# Substitutions in a nanobody directed at a tetratricopeptide repeat protein

## The starting interface

The starting design was a nanobody (VHH) modelled against a mostly helical face of a Bacteroidota tetratricopeptide repeat protein, possibly one domain of a longer chain. All structures and binding effects were evaluated computationally, and none was measured.

Target: MNTPPTRLQQLLAFYDADPNDAFTIYALATEYRAQEPEKAWGYYEKLLAEHPDYVGTYYHAGKLLEQFDKKNEAEKVYRTGLVVARKAGQQHAASELMQALNACLGLDYEDD

Starting design: QVQLQESGGGLVQPGGSLRLSCAASGTSIEYLYMGWYRQAPGKERELVASITPLGRINYAESVEGRFTISRDNVKNTLYLQMNSLKPEDTAMYYCRDIITDSWGQGTQVTVSS

Computed backbone of the complex, before any changes:
């Protein structure tokens, strides 16, 4: 008895057919983010390197870097994302990235 | 808005070396997608090397192993070290902030015996 393909299996098939499609790479990163964050990072890093104009990447890549305790790299990703979002005229994305950057730099809790 | 100024070009013999510099102002280069491009007479501009904010580097196949891109965030300067130069490397070389499409004025590299 066969089960239907999972969403992950479907996305991997799309990726195999077109590994340069930014939406498919982003969707894969999203599928891996909760349970396999290092795999998710692999796809976010691919987006940052090969699709720098894909605005949606920067917020989530930055948050994942913070989860890895890499705040300096997260700051760079957020600041780069602000440049990208503003160039694209995406004010909502720019506002979200600014909030994330401020939280990253300002330390909203006493946790070193 | 970043402003970019290249320097370091010149005439060099085949097999020689040059180091190009791209001084940036207005924005910290550390947060930018930066690239070196070149344009030979009669050809389109082509990417030679690029570096992302997180430090991932790509090279054109024709220069890999011979050219090295780097940056100095304190001096806010992008570099291209060009070794083992060949006549086909003759071109005007430009630095670029890839996202904002900001270009320098270019510096000429000529490789001739």

Numbering is sequential along each chain, not by an antibody scheme. Substituted residues are always the binder's, and their contact partners the target's.

In CDR1, Glu30 formed a salt bridge with target Lys76. Tyr31 packed against Lys76 and Arg79, its backbone hydrogen-bonding to Thr80, and Tyr33 rested on Pro52. In CDR2, Thr52 touched target Ala49, while Leu54 lay among Trp41, Glu73, Lys76 and Val77. Arg56 contacted Ala49 and formed salt bridges with Glu45 and Glu50. Ile99 of CDR3 met target Pro52 and Val84, and framework Arg71 sat near the like-charged target Lys76. This design was the first running best.

## The three loops on the helical face

The first design had aspartate in place of Pro53, which grazed Lys76 and Thr80, valine in place of Leu54, beside Trp41, and phenylalanine in place of Ile99, beside Val84. Predicted binding was greatly reduced, and no reliable pose emerged. Reshaping two hydrophobic contacts at once may have spoiled the fit.

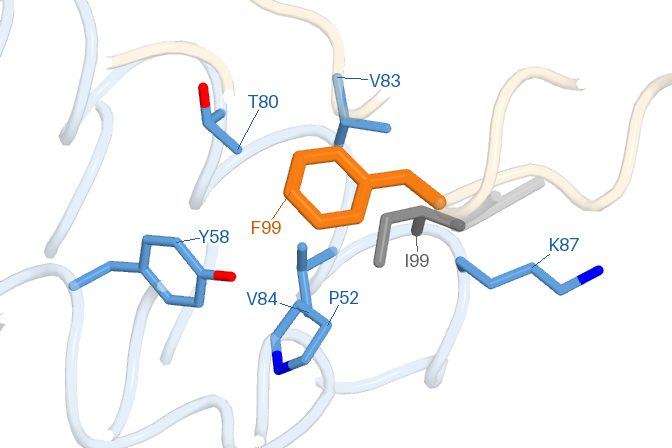
Phenylalanine in place of Ile99 with target Pro52, Val83 and Val84; in the close-ups, old side chains are gray, new ones orange and target residues blue. Throughout, dashed lines are the polar contacts of just the one model drawn; only those that persist from model to model count as bonds in the text.

The next carried serine in place of Tyr31, aspartate in place of Tyr33 and lysine in place of Arg56, whose partners had included Arg79, Pro52 and Glu45, respectively. It was predicted to impair binding severely and could not be placed with confidence. Lysine preserved the charge, but the small polar residues probably could not replace two rings.

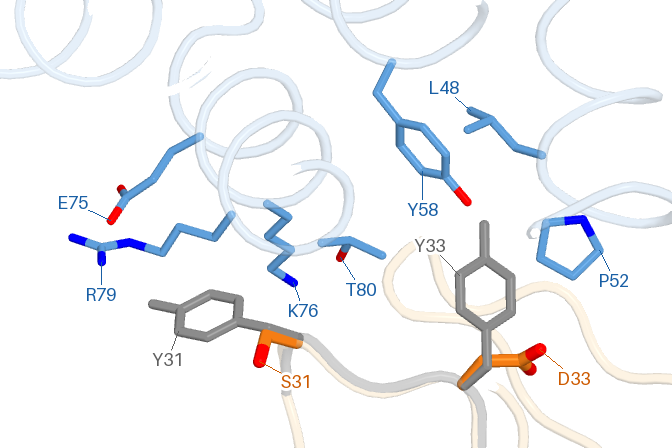
Serine in place of Tyr31 and aspartate in place of Tyr33, with target Pro52, Lys76 and Arg79.

Tyrosine in place of Glu30, the partner of Lys76, was combined with phenylalanine in place of Tyr31, on Arg79, and methionine in place of Tyr33, on Pro52. Predicted binding was much reduced. Without a dependable pose, the substitutions could not be told apart.

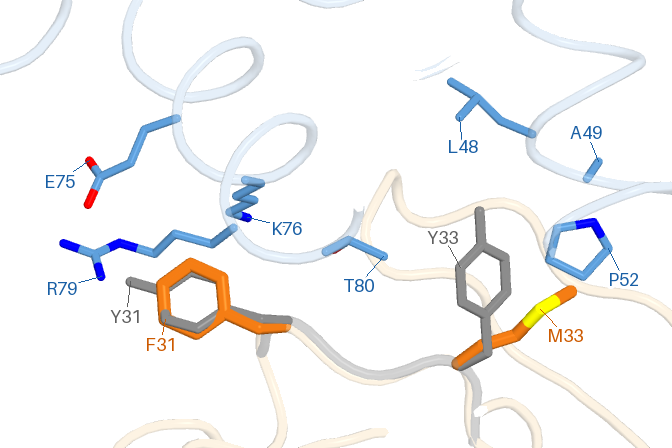
Phenylalanine in place of Tyr31 and methionine in place of Tyr33, with target Pro52, Lys76 and Arg79.

Another design took glycine in place of Glu30 and asparagine in place of Tyr31, both neighbours of Lys76, with leucine in place of Ile99, on Val84. A large reduction in binding was predicted, and the pose was uncertain. CDR1 may have lost too much packing surface.

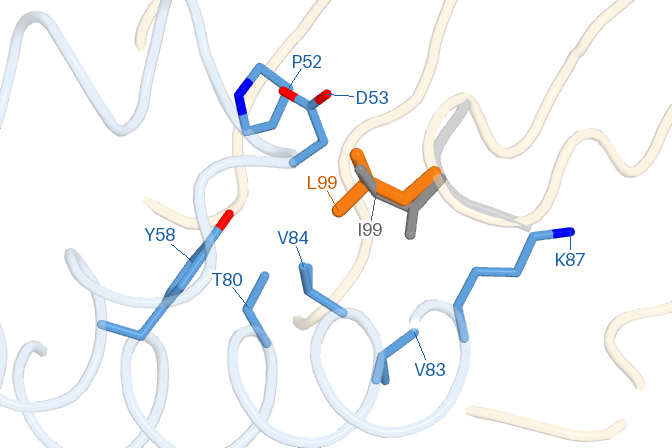
Leucine in place of Ile99, with target Pro52, Val83 and Val84.

## The patch around target Trp41 and Glu45

Tyrosine in place of Leu54, beside Trp41, came with methionine in place of Ile99, on Val84, and glutamine in place of Thr100, which brushed Val83 and Lys87. Predicted binding was sharply reduced, leaving no trustworthy pose. A rigid ring may fit poorly where leucine sat.

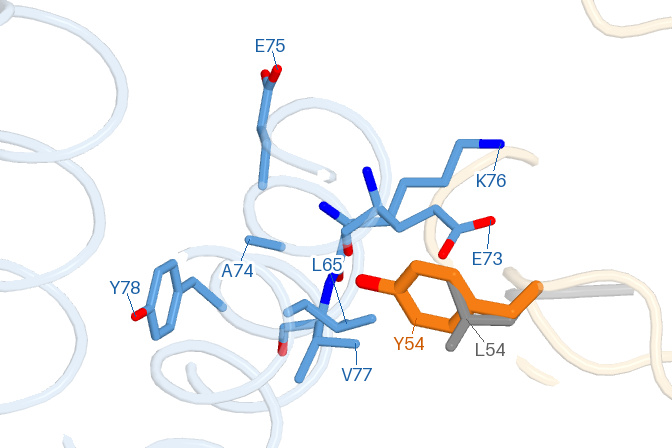
Tyrosine in place of Leu54, with target Glu73, Lys76 and Val77.

Arginine in place of Tyr33, phenylalanine in place of Leu54 and tyrosine in place of Arg56 altered the residues facing Pro52, Trp41 and Glu45. The set was predicted to impair binding greatly. Its pose was unreliable, but tyrosine could not have kept arginine's salt bridges.

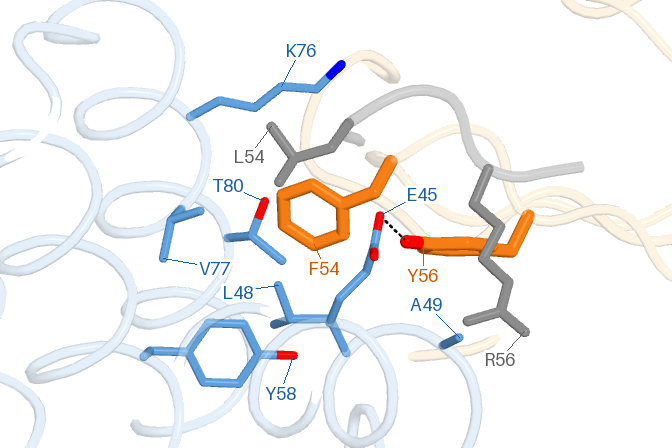
Phenylalanine in place of Leu54 and tyrosine in place of Arg56, with target Glu45, Leu48 and Val77.

The following design combined tyrosine in place of Leu54, on Val77, glutamate in place of Arg56, paired with Glu45 and Glu50, and glutamate in place of Thr100, near Lys87. Predicted binding was far weaker, with no settled pose. An acid facing two target acids would be expected to repel them.

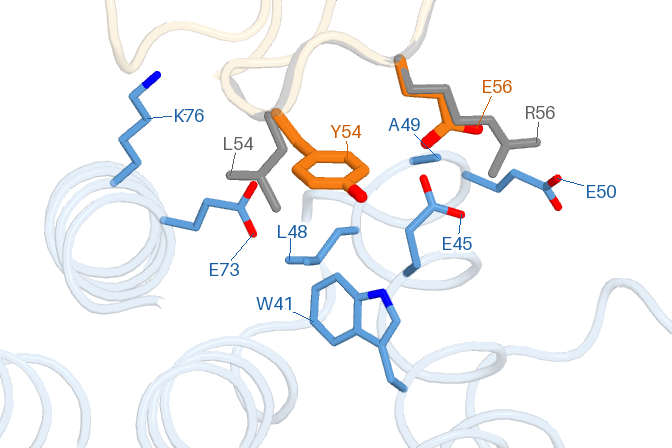
Tyrosine in place of Leu54 and glutamate in place of Arg56, with target Trp41, Glu45 and Glu50.

Arginine in place of Tyr31, on Lys76 and Arg79, accompanied glutamine in place of Leu54, on Trp41, and leucine in place of Ile99, on Val84. Predicted binding was strongly reduced, and no convincing complex formed. Positive charge beside two basic target residues was one plausible cause.

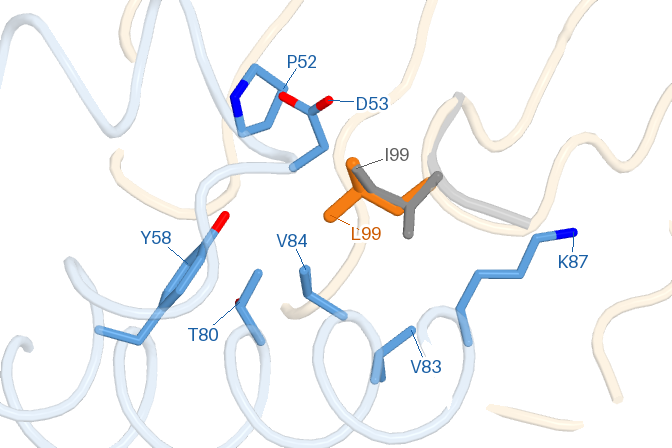
Leucine in place of Ile99, with target Pro52, Thr80 and Val84.

Next came glycine in place of Tyr31, phenylalanine in place of Leu54 and tyrosine in place of Arg56, formerly against Arg79, Trp41 and Glu45. These were predicted to impair binding heavily, and the placement was doubtful. The CDR2 pair had now fared poorly with two different companions, suggesting that it contributed.

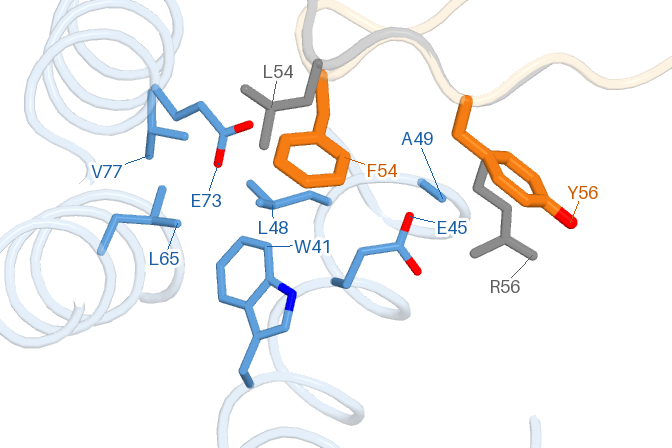
Phenylalanine in place of Leu54 and tyrosine in place of Arg56, with target Trp41, Glu45 and Val77.

## Contacts on either side of target Thr80

One design had histidine in place of Tyr31, on Arg79, lysine in place of Arg56, on Glu45 and Glu50, and tyrosine in place of Ile99, on Val84. Predicted binding was greatly reduced, without a credible pose. Lysine may span two carboxylates less well than arginine, though its effect was not isolated.

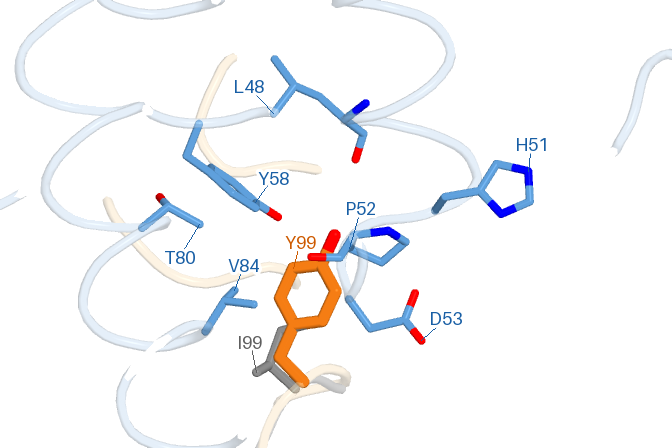
Tyrosine in place of Ile99, with target Pro52, Tyr58 and Val84.

Aspartate in place of Pro53, near Thr80, was joined by phenylalanine in place of Leu54, on Trp41, and serine in place of Thr100, near Val83. A steep reduction in binding was predicted, and the pose was unresolved. Losing proline may have loosened the loop that presents position 54.

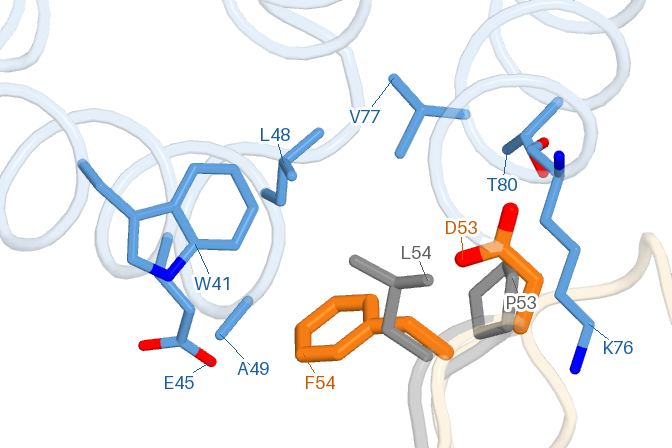
Aspartate in place of Pro53 and phenylalanine in place of Leu54, with target Trp41, Lys76 and Thr80.

Arginine in place of Tyr31, on Arg79, and leucine in place of Ile99, on Val84, returned with tryptophan in place of Leu54, on Trp41. Predicted binding was again much reduced, with no reliable pose. Tryptophan and glutamine gave the same outcome in this background, so the shared substitutions may have sufficed.

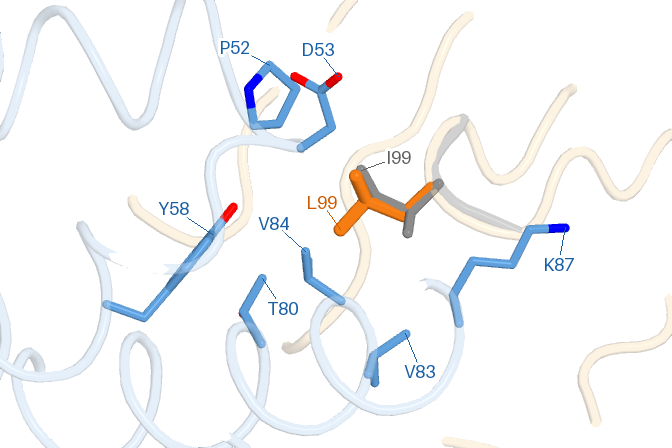
Leucine in place of Ile99, with target Pro52, Val84 and Lys87.

Leucine in place of Tyr31, glycine in place of Pro53 and valine in place of Arg56 changed residues that had met Arg79, Thr80 and Glu45. The design was predicted to impair binding severely and found no clear placement. Losing a ring, a backbone restraint and a charge together was probably too disruptive.

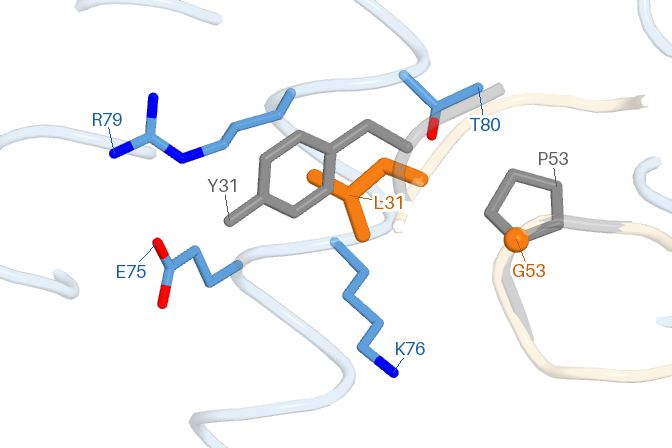
Leucine in place of Tyr31 and glycine in place of Pro53, with target Lys76, Arg79 and Thr80.

Isoleucine in place of Leu54, on Val77, was tested with phenylalanine in place of Arg56, on Glu45 and Glu50, and leucine in place of Thr100, near Val83. Predicted binding was greatly reduced and the pose uncertain. Added hydrophobicity apparently could not make up for lost salt bridges.

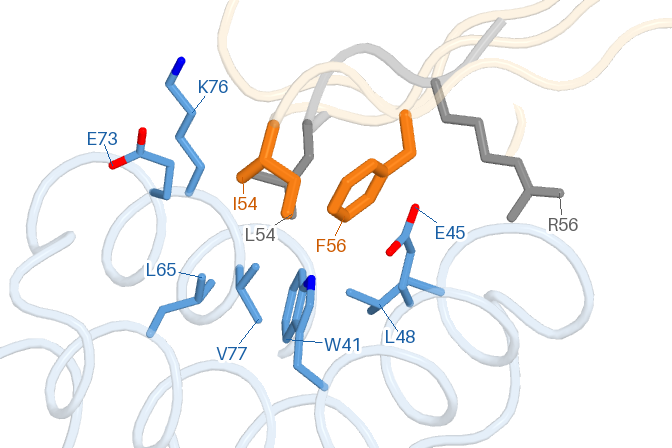
Isoleucine in place of Leu54 and phenylalanine in place of Arg56, with target Trp41, Glu45 and Val77.

## The surface from target Pro52 to Val83

A further design carried phenylalanine in place of Glu30, the partner of Lys76, lysine in place of Ile98, which had no steady contact, and valine in place of Ile99, on Pro52 and Val84. Predicted binding was essentially unchanged, and the starting design remained the running best. Phe30 packed on Lys76 without a salt bridge, Lys98 grazed Pro52, and Val99 kept only Val84. Binder Tyr31 gained a hydrogen bond to Arg79. The Glu30 salt bridge thus seemed dispensable, although gains may have offset its loss.

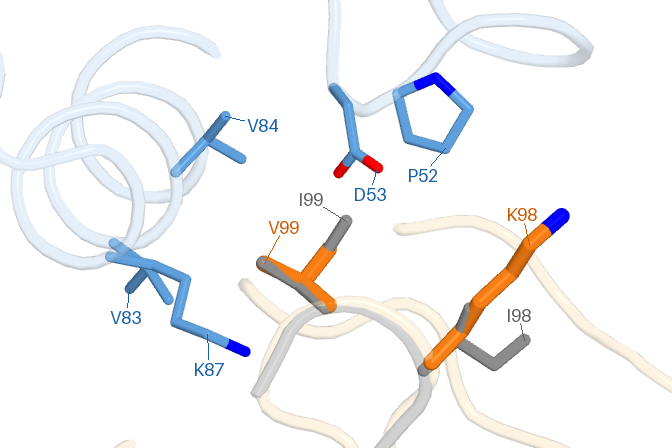
Lysine in place of Ile98 and valine in place of Ile99, with target Pro52 and Val84.

Leucine in place of Ile29 and arginine in place of Ile98, both at positions without steady contacts, accompanied phenylalanine in place of Tyr31, on Lys76, Arg79 and Thr80. Predicted binding was improved, and this design became the running best. Phe31 kept the tyrosine's contacts, suggesting that the hydroxyl was unnecessary and that the earlier Phe31 design suffered from its other substitutions. Leu29 stayed clear of the target, while Arg98 packed on Pro52. Binder Leu32 reached Val83, although Arg56 lost its salt bridge to Glu50. The added packing may explain the gain, but no substitution was isolated.

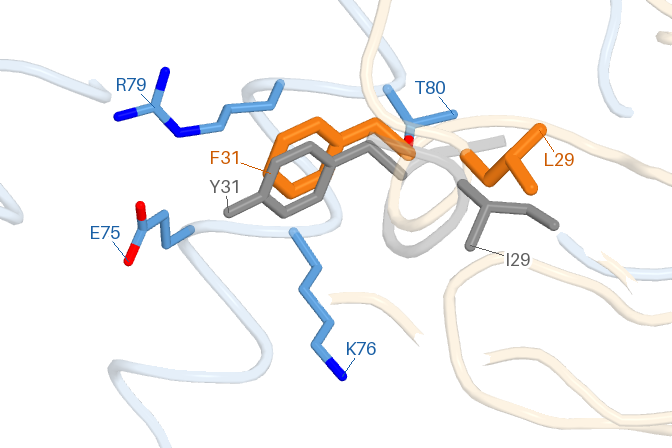
Phenylalanine in place of Tyr31 and leucine in place of Ile29, with target Lys76, Arg79 and Thr80.

That design received threonine in place of Ser28 and valine in place of Thr52, neither then in steady contact, plus glutamine in place of Thr100, which brushed Val83 and Lys87. The set was predicted to improve binding and was carried into the new running best. Thr28 made no steady contact, Val52 grazed Ala49, Gln100 packed on Val83, and binder Arg56 regained Glu50. Glutamine's longer reach may have helped, though it had not rescued the earlier design altered at positions 54 and 99.

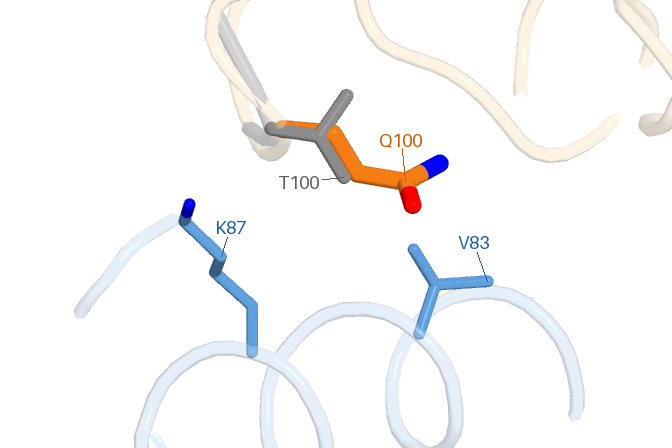
Glutamine in place of Thr100, with target Val83 and Lys87.

The running best was then given tyrosine in place of Phe31, on Lys76 and Arg79, leucine in place of Tyr33 and leucine in place of Ile99. By now Tyr33 packed on Leu48, Pro52 and Thr80 and hydrogen-bonded to Tyr58 and the Leu48 backbone, while Ile99 touched Pro52, Val83, Val84 and Lys87. Predicted binding was greatly reduced, with no dependable pose, and the substitutions were discarded. Since tyrosine had been tolerated at position 31, the leucines were likelier causes: one could not supply Tyr33's hydrogen bonds, and the other branched differently from isoleucine.

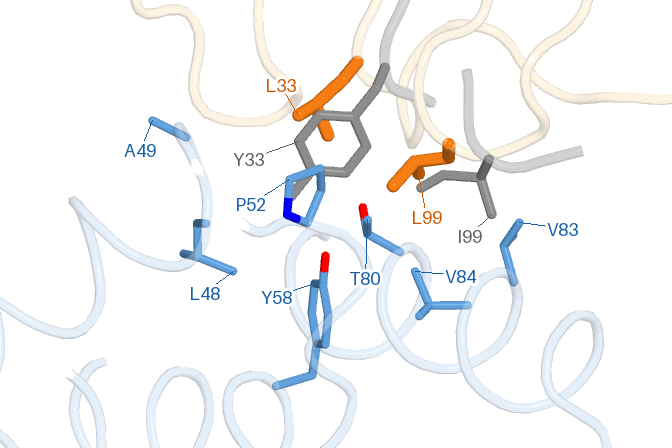
Leucine in place of both Tyr33 and Ile99, with target Leu48, Pro52, Tyr58 and Val84.

## The complete interface

The best design overall carried Thr28, Leu29, Phe31, Val52, Arg98 and Gln100. Its predicted binding was greatly improved over the start, although its modelled interface was only moderately confident.

Final design: QVQLQESGGGLVQPGGSLRLSCAASGTTLEFLYMGWYRQAPGKERELVASIVPLGRINYAESVEGRFTISRDNVKNTLYLQMNSLKPEDTAMYYCRDRIQDSWGQGTQVTVSS

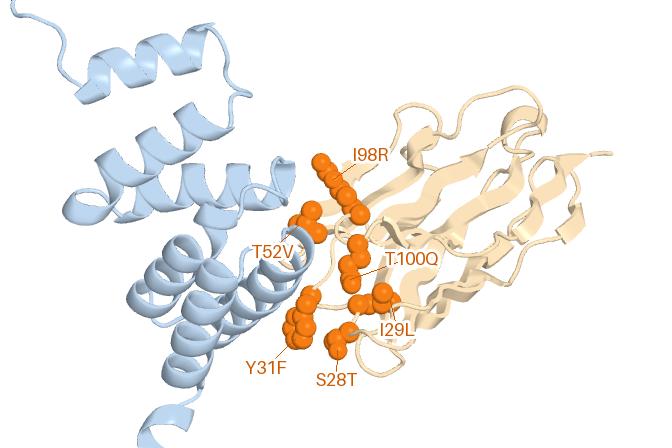
The final complex, with the target pale blue, the binder pale orange and side chains that differ from the start as orange spheres.

Because substitutions always came in groups, preferences at single positions remain inferences. The predictions favored a binder with leucine at 54 against target Trp41 and Val77, and arginine at 56 against Glu45 and Glu50. They also favored tyrosine at 33, whose ring and hydroxyl both engaged the surface around target Leu48, Pro52 and Tyr58. Every design that replaced any of these three fared far worse.

Binder position 31 suited phenylalanine or tyrosine, lying against target Lys76 and Arg79. Position 99 suited a beta-branched hydrophobic residue over target Val84, either isoleucine or possibly valine. Arg98 and Gln100 accompanied the gains and extended the packing at target Pro52 and Val83. The predictions argued against small or positively charged residues at 31, leucine or aromatic rings at 99, removal of the charge at 56, and replacement of binder Pro53.